Side-chain swaps in a nanobody against a bacterial Knr4/Smi1-like domain-containing protein

Target sequence: MDNKPPKKVVTNDASIDNAETKLGVKYPQILRDKLKEHNGFTWGFFERFYPVFDEEDKFHTFDDVVRENENPNGWKRALPEGFVAIADDGGGYALVLSTNKDGKVYHYNNDTGDVTLFAENDEELKKKLDEQDMEMEKIKSED

Starting nanobody: QVQLQESGGGLVQAGGSLRLSCAASGNISSNEIMGWYRQAPGKEREFVAAIARRDITNYADSVKGRFTISRDNAKNTVYLQMNSLKPEDTAVYYCASEESDYWGQGTQVTVSS

This is the structural model for those sequences.
């Protein structure tokens, strides 16, 4: 019966809506769909797109997007007002959403403090991140 | 497949301390979530503590403030420092990771009053 450790890593619209309300942002539909397929994931150069919290799956979701943005010594302090981090690459870059809910994804550079447009819409977002995934696979195969 | 080996259990009096270890075989990313569950006789296995990338941690309410999870990535090992132990902490303790497919044998912790 309990022969396997828990591997539940899915979420639902209600949990995503709760996170959006707390943070004042709106996820692009493609990211919402990805979270529902796998709550917390890697895409492109970003080693962690943050999960939304699930009280029933604390093991997989305790590094959730709300906690990451409410940390007074983390993104809350580092980001310009009006932006919320949704992913990072572990090396000082993040993808962020605007609290203006403009449907765009921005890139934040923690070394310079700059926020620049990353993707205008879902199609561009997917293209850029998939291209980054292909670049990562090329690097691994050349090793 | 990642294989996990628990150790460090034993018999201890209430108020005492134990340190559990979980050695991982295979390639475990420093980004992988690892943690501890426990199972007391006649009860379901329950979450105890977990550690994620950048050493972000989470604890069950029943152990918060008494237990500390930590990790040594150079040794592929996760630790559970258990202080102020209570008889209610008596259980078999199991290590887990995101990639674990099976529970190991666990390590027995018995806290006497």

The site centered on target F59 and F62, with charged E47, R48, E68 and D88 to one side and the N-terminal stretch N3 to K7 to the other. Binder I33, Y37, F47, A50 and A96 surrounded target F59, while binder I33, A50, A52, I56 and N58 covered target F62. In CDR2, R53 and R54 formed salt bridges to the target's acidic side chains, and CDR3 and framework W103 met its N-terminal stretch. Numbering runs sequentially along each chain, not by an antibody scheme. Nothing here was made or measured; all structures and binding effects were computed.

Trial 1. Where A50P/R54H was made, predicted affinity slipped. Binder A50 had rested against target F59 and F62, and R54 had paired with target E68 and D88. The variant could not be placed reliably. Proline may have distorted the strand, and mostly neutral histidine is a poor substitute in salt bridges. Neither swap was kept.

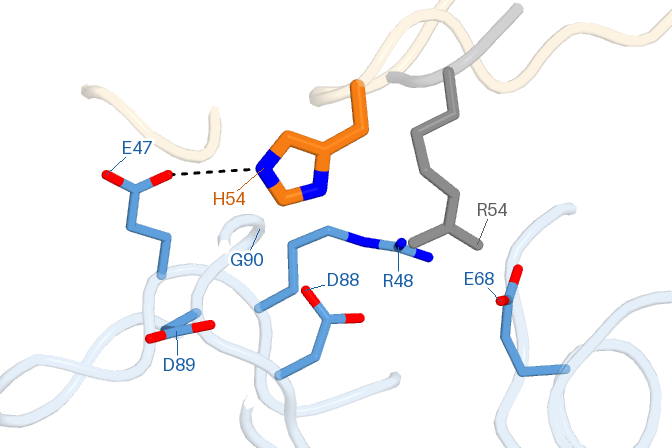
R54H near target E47, R48, E68 and D88, with the old side chain gray, the new one orange and target residues blue. These views use one predicted model apiece and draw its polar contacts as dashes; the discussion ignores those that don't recur across predictions.

Trial 2. S97I/E98I severely impaired predicted binding and was dropped. These CDR3 residues had only grazed target F59 and, for E98, H60. No dependable pose emerged, and such faint contacts did not explain the loss, though two branched, hydrophobic side chains may have reshaped the short loop.

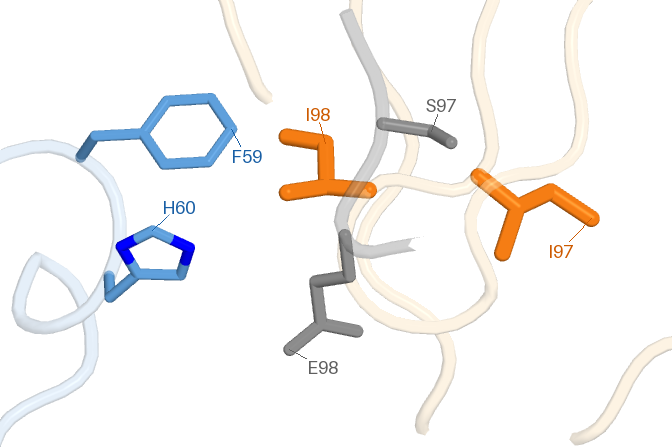
S97I and E98I beside target F59 and H60.

Trial 3. The binder bearing I56H/N58G was predicted to stick better than the starting design and became the best design so far. Both CDR2 residues had lain against target F62. Afterward H56 only brushed target F62 and E68, and G58 brushed F62 and R67. Binder N31 also lost its hydrogen bond to target E47, and R54 its salt bridge to E68. These thinner contacts did not account for the gain; glycine may have let the loop settle more comfortably.

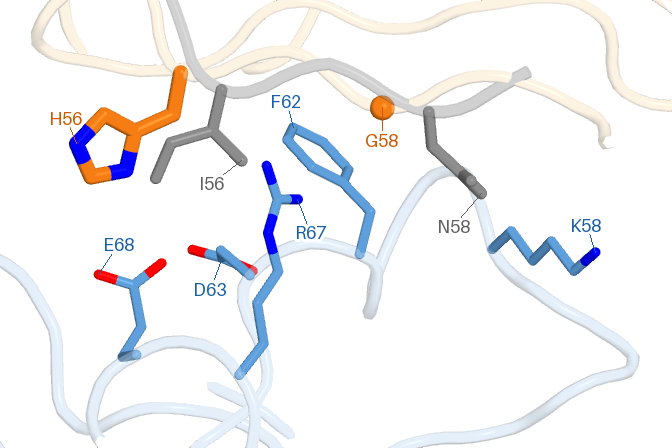
I56H and N58G near target F62, D63, R67 and E68.

Trial 4. G35F/R54Q/S97I/D101S: predicted binding deteriorated sharply versus the best design so far. Binder F35 reached target H60, but Q54 gave up the salt bridge to target D88, I97 made no lasting contact, and S101 stayed as peripheral as D101. New contacts appeared with target N71, P5 and K8, while binder I33 and Y37 came off target F59. The bulk at 35 may have pushed the binder away from that ring.

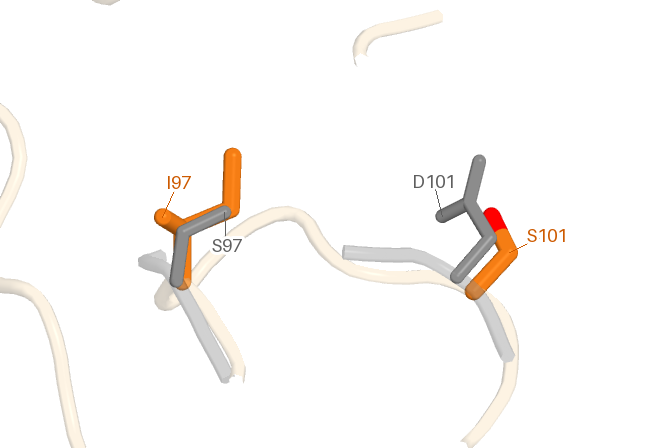
S97I and D101S, with the old binder laid onto the new pose and no target residue near enough to draw.

Trial 5. Edited by I33P/A52G/H56V/G58N, the binder was expected to bind much less strongly. P33 still met target F59 and F62, but G52 lost most of alanine's contact with F62. V56 settled against target F62, D63 and R67, N58 returned to F62, and binder F47 left target K58. With so much contact retained, the cause was unclear; proline and glycine may have disturbed the backbone.

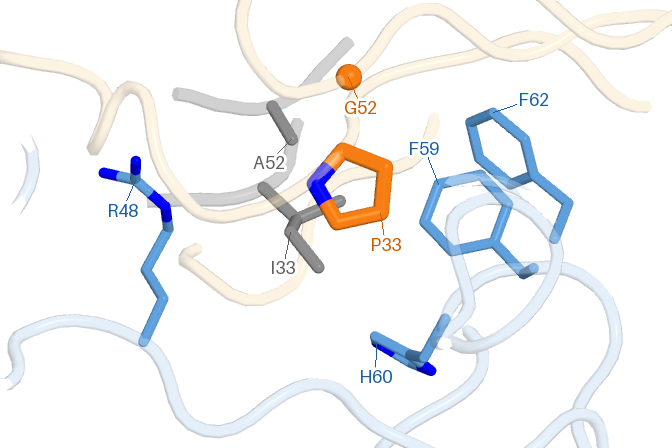
I33P and A52G near target R48, F59, H60 and F62.

Trial 6. A50Y/A52L/R53N/E98D came out far worse in predicted binding than the best design so far, with no trustworthy pose. The two alanines had sat against target F62, where larger side chains probably lacked room. Asparagine also removed the charge with which binder R53 had bridged target E47 and D88. Binder E98 had been only a marginal contact.

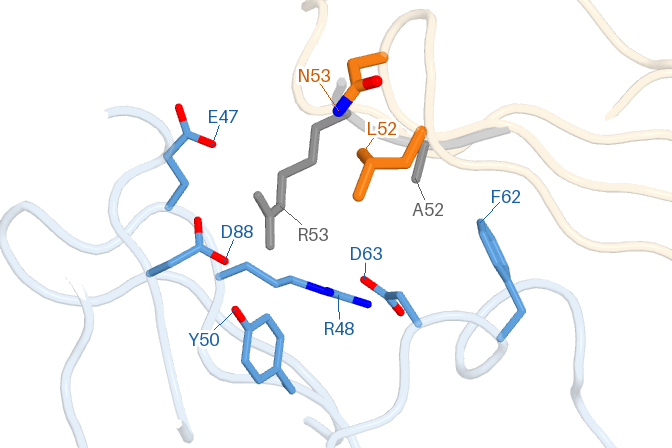
A52L and R53N near target E47, R48, F62 and D88, with the variant laid onto the earlier design's pose.

Trial 7. Where N31D/H56I/G58N/S100D was made, predicted affinity fell steeply and the pose became uncertain. All the replaced residues had touched the target only lightly. The set undid trial 3 and added acidic groups where the binder had approached target E47 and P5, so repulsion between binder D31 and target E47 may have contributed.

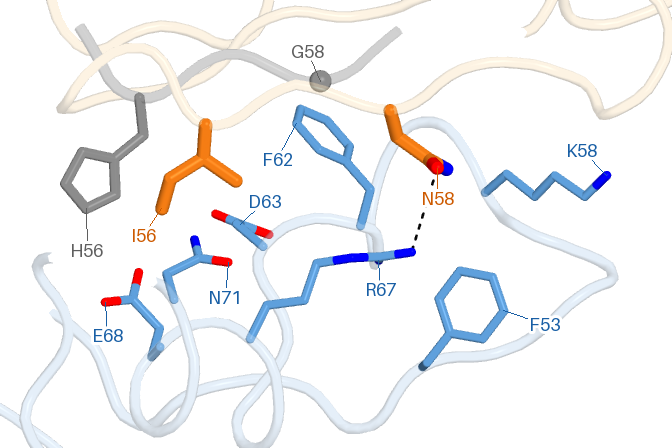
H56I and G58N near target F62, D63, R67 and E68.

Trial 8. S100K/D101E badly impaired predicted binding. Binder S100 had skimmed target P5, whereas K100 found no stable partner, and E101 only brushed target P5 and K7. Farther off, binder R53 lost its salt bridge to target D88. Lysine may have been unwelcome beside the target's lysine-rich N-terminus, though the swaps were not separated.

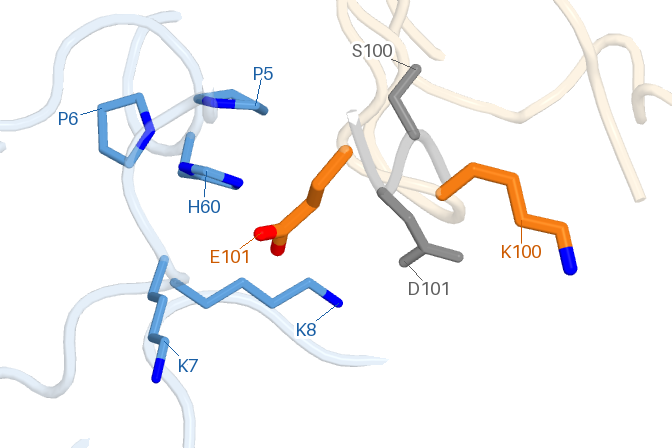
S100K and D101E near target P5, P6, K7 and K8, with the old binder laid onto the new pose.

Trial 9. The binder bearing I33F/R53K/H56Y/T57I was predicted to stick far worse than the best design so far, and its placement was unresolved. Larger aromatics at 33 and 56 may have crowded target F59 and F62. Lysine kept the charge at 53 but lacked arginine's broad hydrogen-bonding head, which had engaged target E47 and D88. Binder T57 had bonded to target R67 through the backbone, which isoleucine need not have prevented.

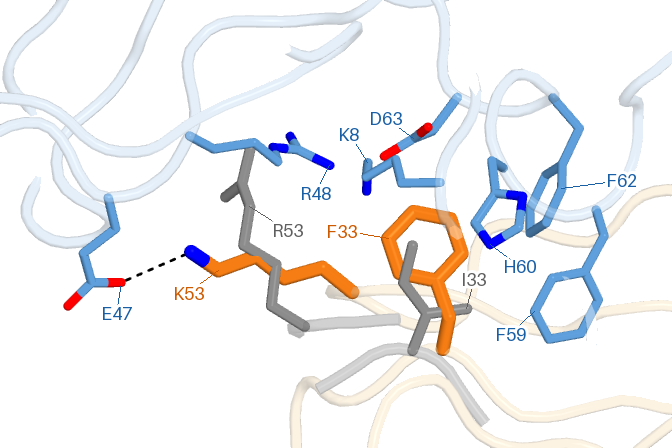
I33F and R53K near target E47, R48, F59, H60 and F62.

Trial 10. Y102S: predicted binding held about steady, and the swap was not kept. The CDR3 tyrosine had lightly touched target N3, K4 and P5, and serine just reached P5. The ring seemed to contribute little in this design.

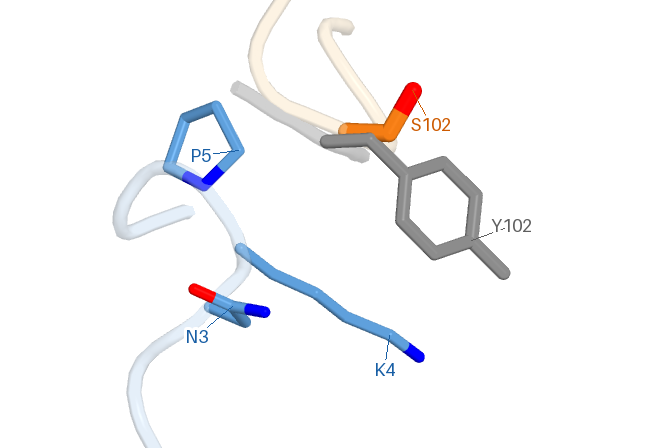
Y102S beside target N3, K4 and P5.

Trial 11. Edited by I33P/R54E/G58N/S100D, the binder was expected to bind far less strongly, and no credible complex was found. Glutamate reversed the charge at 54, where arginine had paired with target D88, making repulsion plausible. The set also altered the residue covering target F59 and F62 and the lightly contacting positions 58 and 100, so no single cause could be assigned.

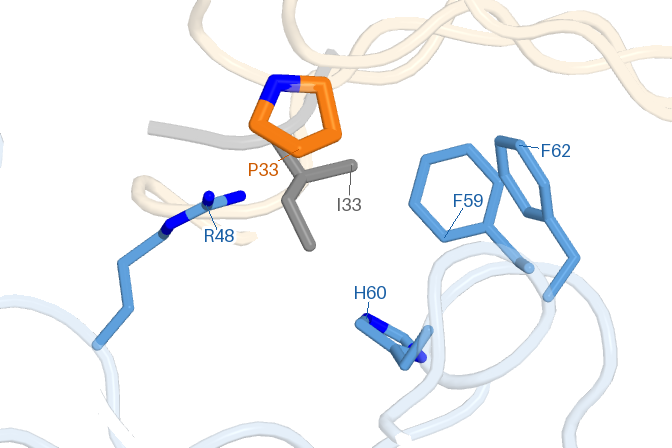
I33P near target R48, F59, H60 and F62.

Trial 12. I33R came out far better in predicted binding and became the best design so far. Isoleucine had offered only nonpolar contact with target F59 and F62. Arginine lay along target F59 and H60, hydrogen-bonded to the F59 backbone and formed a salt bridge with target D63. Its long stem and charged tip apparently suited this partly aromatic, partly polar spot well enough to outweigh the like charge of target R48 nearby. Binder D61 also gained a salt bridge to target K58, while nearing acidic target E55.

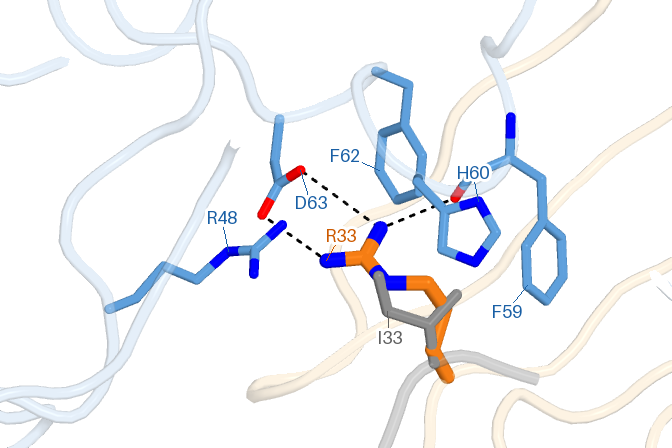
I33R among target R48, F59, H60, F62 and D63.

Trial 13. Where E32T/R54L/H56R/T57M was made, predicted affinity climbed, and this became the best design so far. Binder H56 had only grazed target F62 and E68; R56 pressed against both and formed a salt bridge with E68. L54 kept the contact with target G90, the only one R54 still had. M57 preserved the backbone bond to target R67, position 32 stayed out of contact, and binder Y102 settled onto target K4. R56 was the likeliest contributor, but it was not isolated.

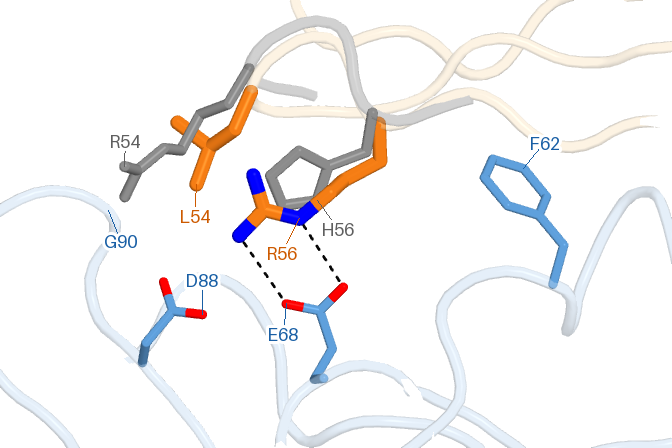
R54L and H56R near target F62, E68, D88 and G90.

Trial 14. I51V/S100W hardly moved predicted binding and was not kept. Binder V51, like isoleucine, only skirted target F62. W100 lay against target P5, where serine had merely brushed K7, but the added contact at this edge brought no evident benefit.

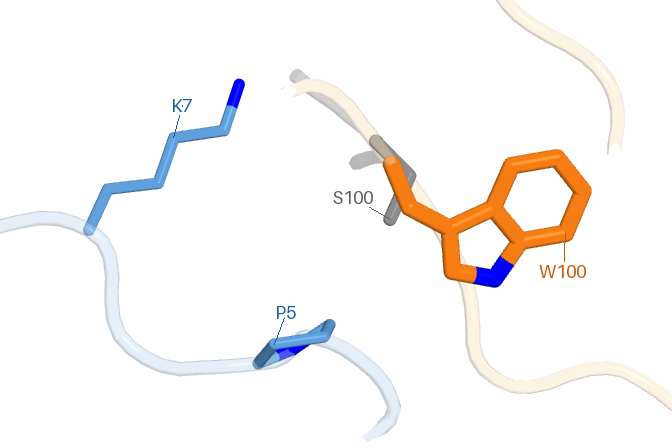
S100W beside target P5 and K7.

Trial 15. The binder bearing R33W was predicted to stick far worse than the best design so far. Tryptophan contacted target R48, F59, H60 and F62, but lost the F59 backbone bond and the D63 salt bridge. CDR2 also rearranged: binder R53 lost target D88, and R56 shifted from target E68 toward E47. This single swap suggested that broad aromatic contact could not replace arginine's polar anchoring.

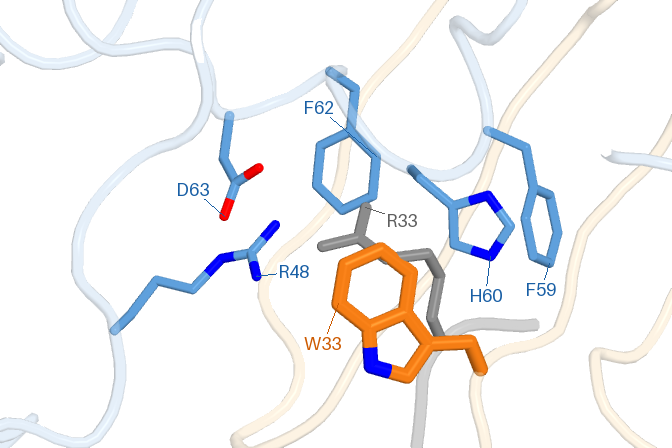
R33W among target R48, F59, H60, F62 and D63.

Trial 16. R33P/L54G/R56I/G58N: predicted binding deteriorated heavily versus the best design so far, leaving no reliable pose. The set removed the arginines paired with target D63 and E68, stripped the side chain touching target G90, and replaced the glycine beside target F62. Losing both salt bridges plausibly explained much of the decline.

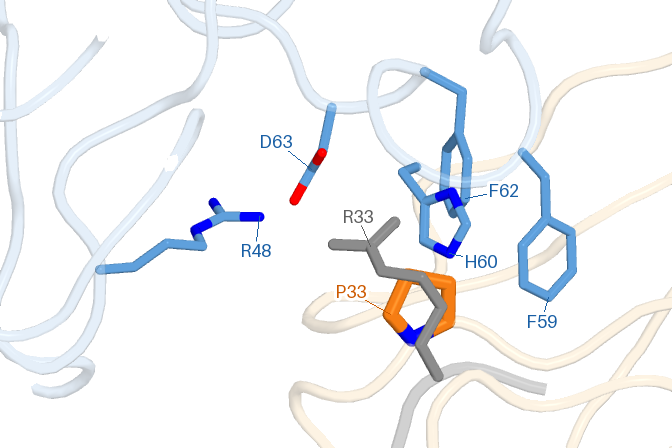
R33P near target R48, F59, H60, F62 and D63.

The best design overall came from trial 13 and carried E32T/I33R/R54L/I56R/T57M/N58G relative to the start. It was predicted to bind far better than the starting nanobody, with a confidently modelled interface.

Final nanobody: QVQLQESGGGLVQAGGSLRLSCAASGNISSNTRMGWYRQAPGKEREFVAAIARLDRMGYADSVKGRFTISRDNAKNTVYLQMNSLKPEDTAVYYCASEESDYWGQGTQVTVSS

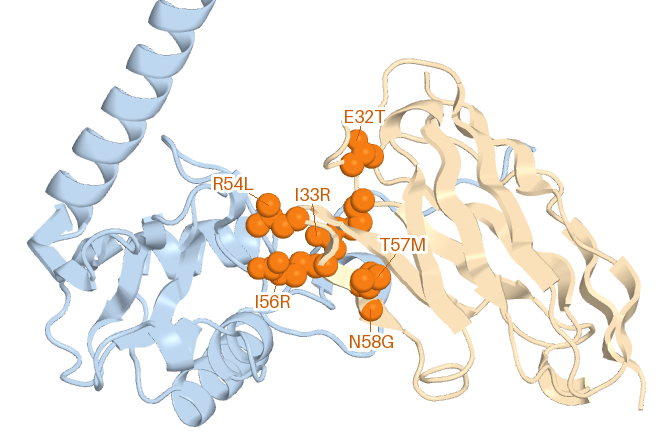
The whole final complex, with the target pale blue, the binder pale orange and side chains that differ from the start as orange spheres.

The predictions favored a snug cover over target F59 and F62, ringed by arginines reaching acidic residues. The clearest preference was arginine at binder 33, which engaged target D63 and the F59 backbone. Binder R53 paired with target E47 and D88, and R56 with E68, though neither was tested alone. Binder Y37, F47 and A96 lined target F59, small alanines at 50 and 52 fitted against F62, position 57 supplied a backbone bond to R67, and W103 held the target's N-terminus. Leucine was accepted at 54, and the swaps in trials 10 and 14 mattered little.

The predictions argued most directly against tryptophan at 33. Proline or phenylalanine there, bulk at 35, 50 or 52, isoleucine at 97, charge at 100 and restoring asparagine in place of G58 also accompanied large predicted losses, but always alongside other swaps, so those cautions were less certain.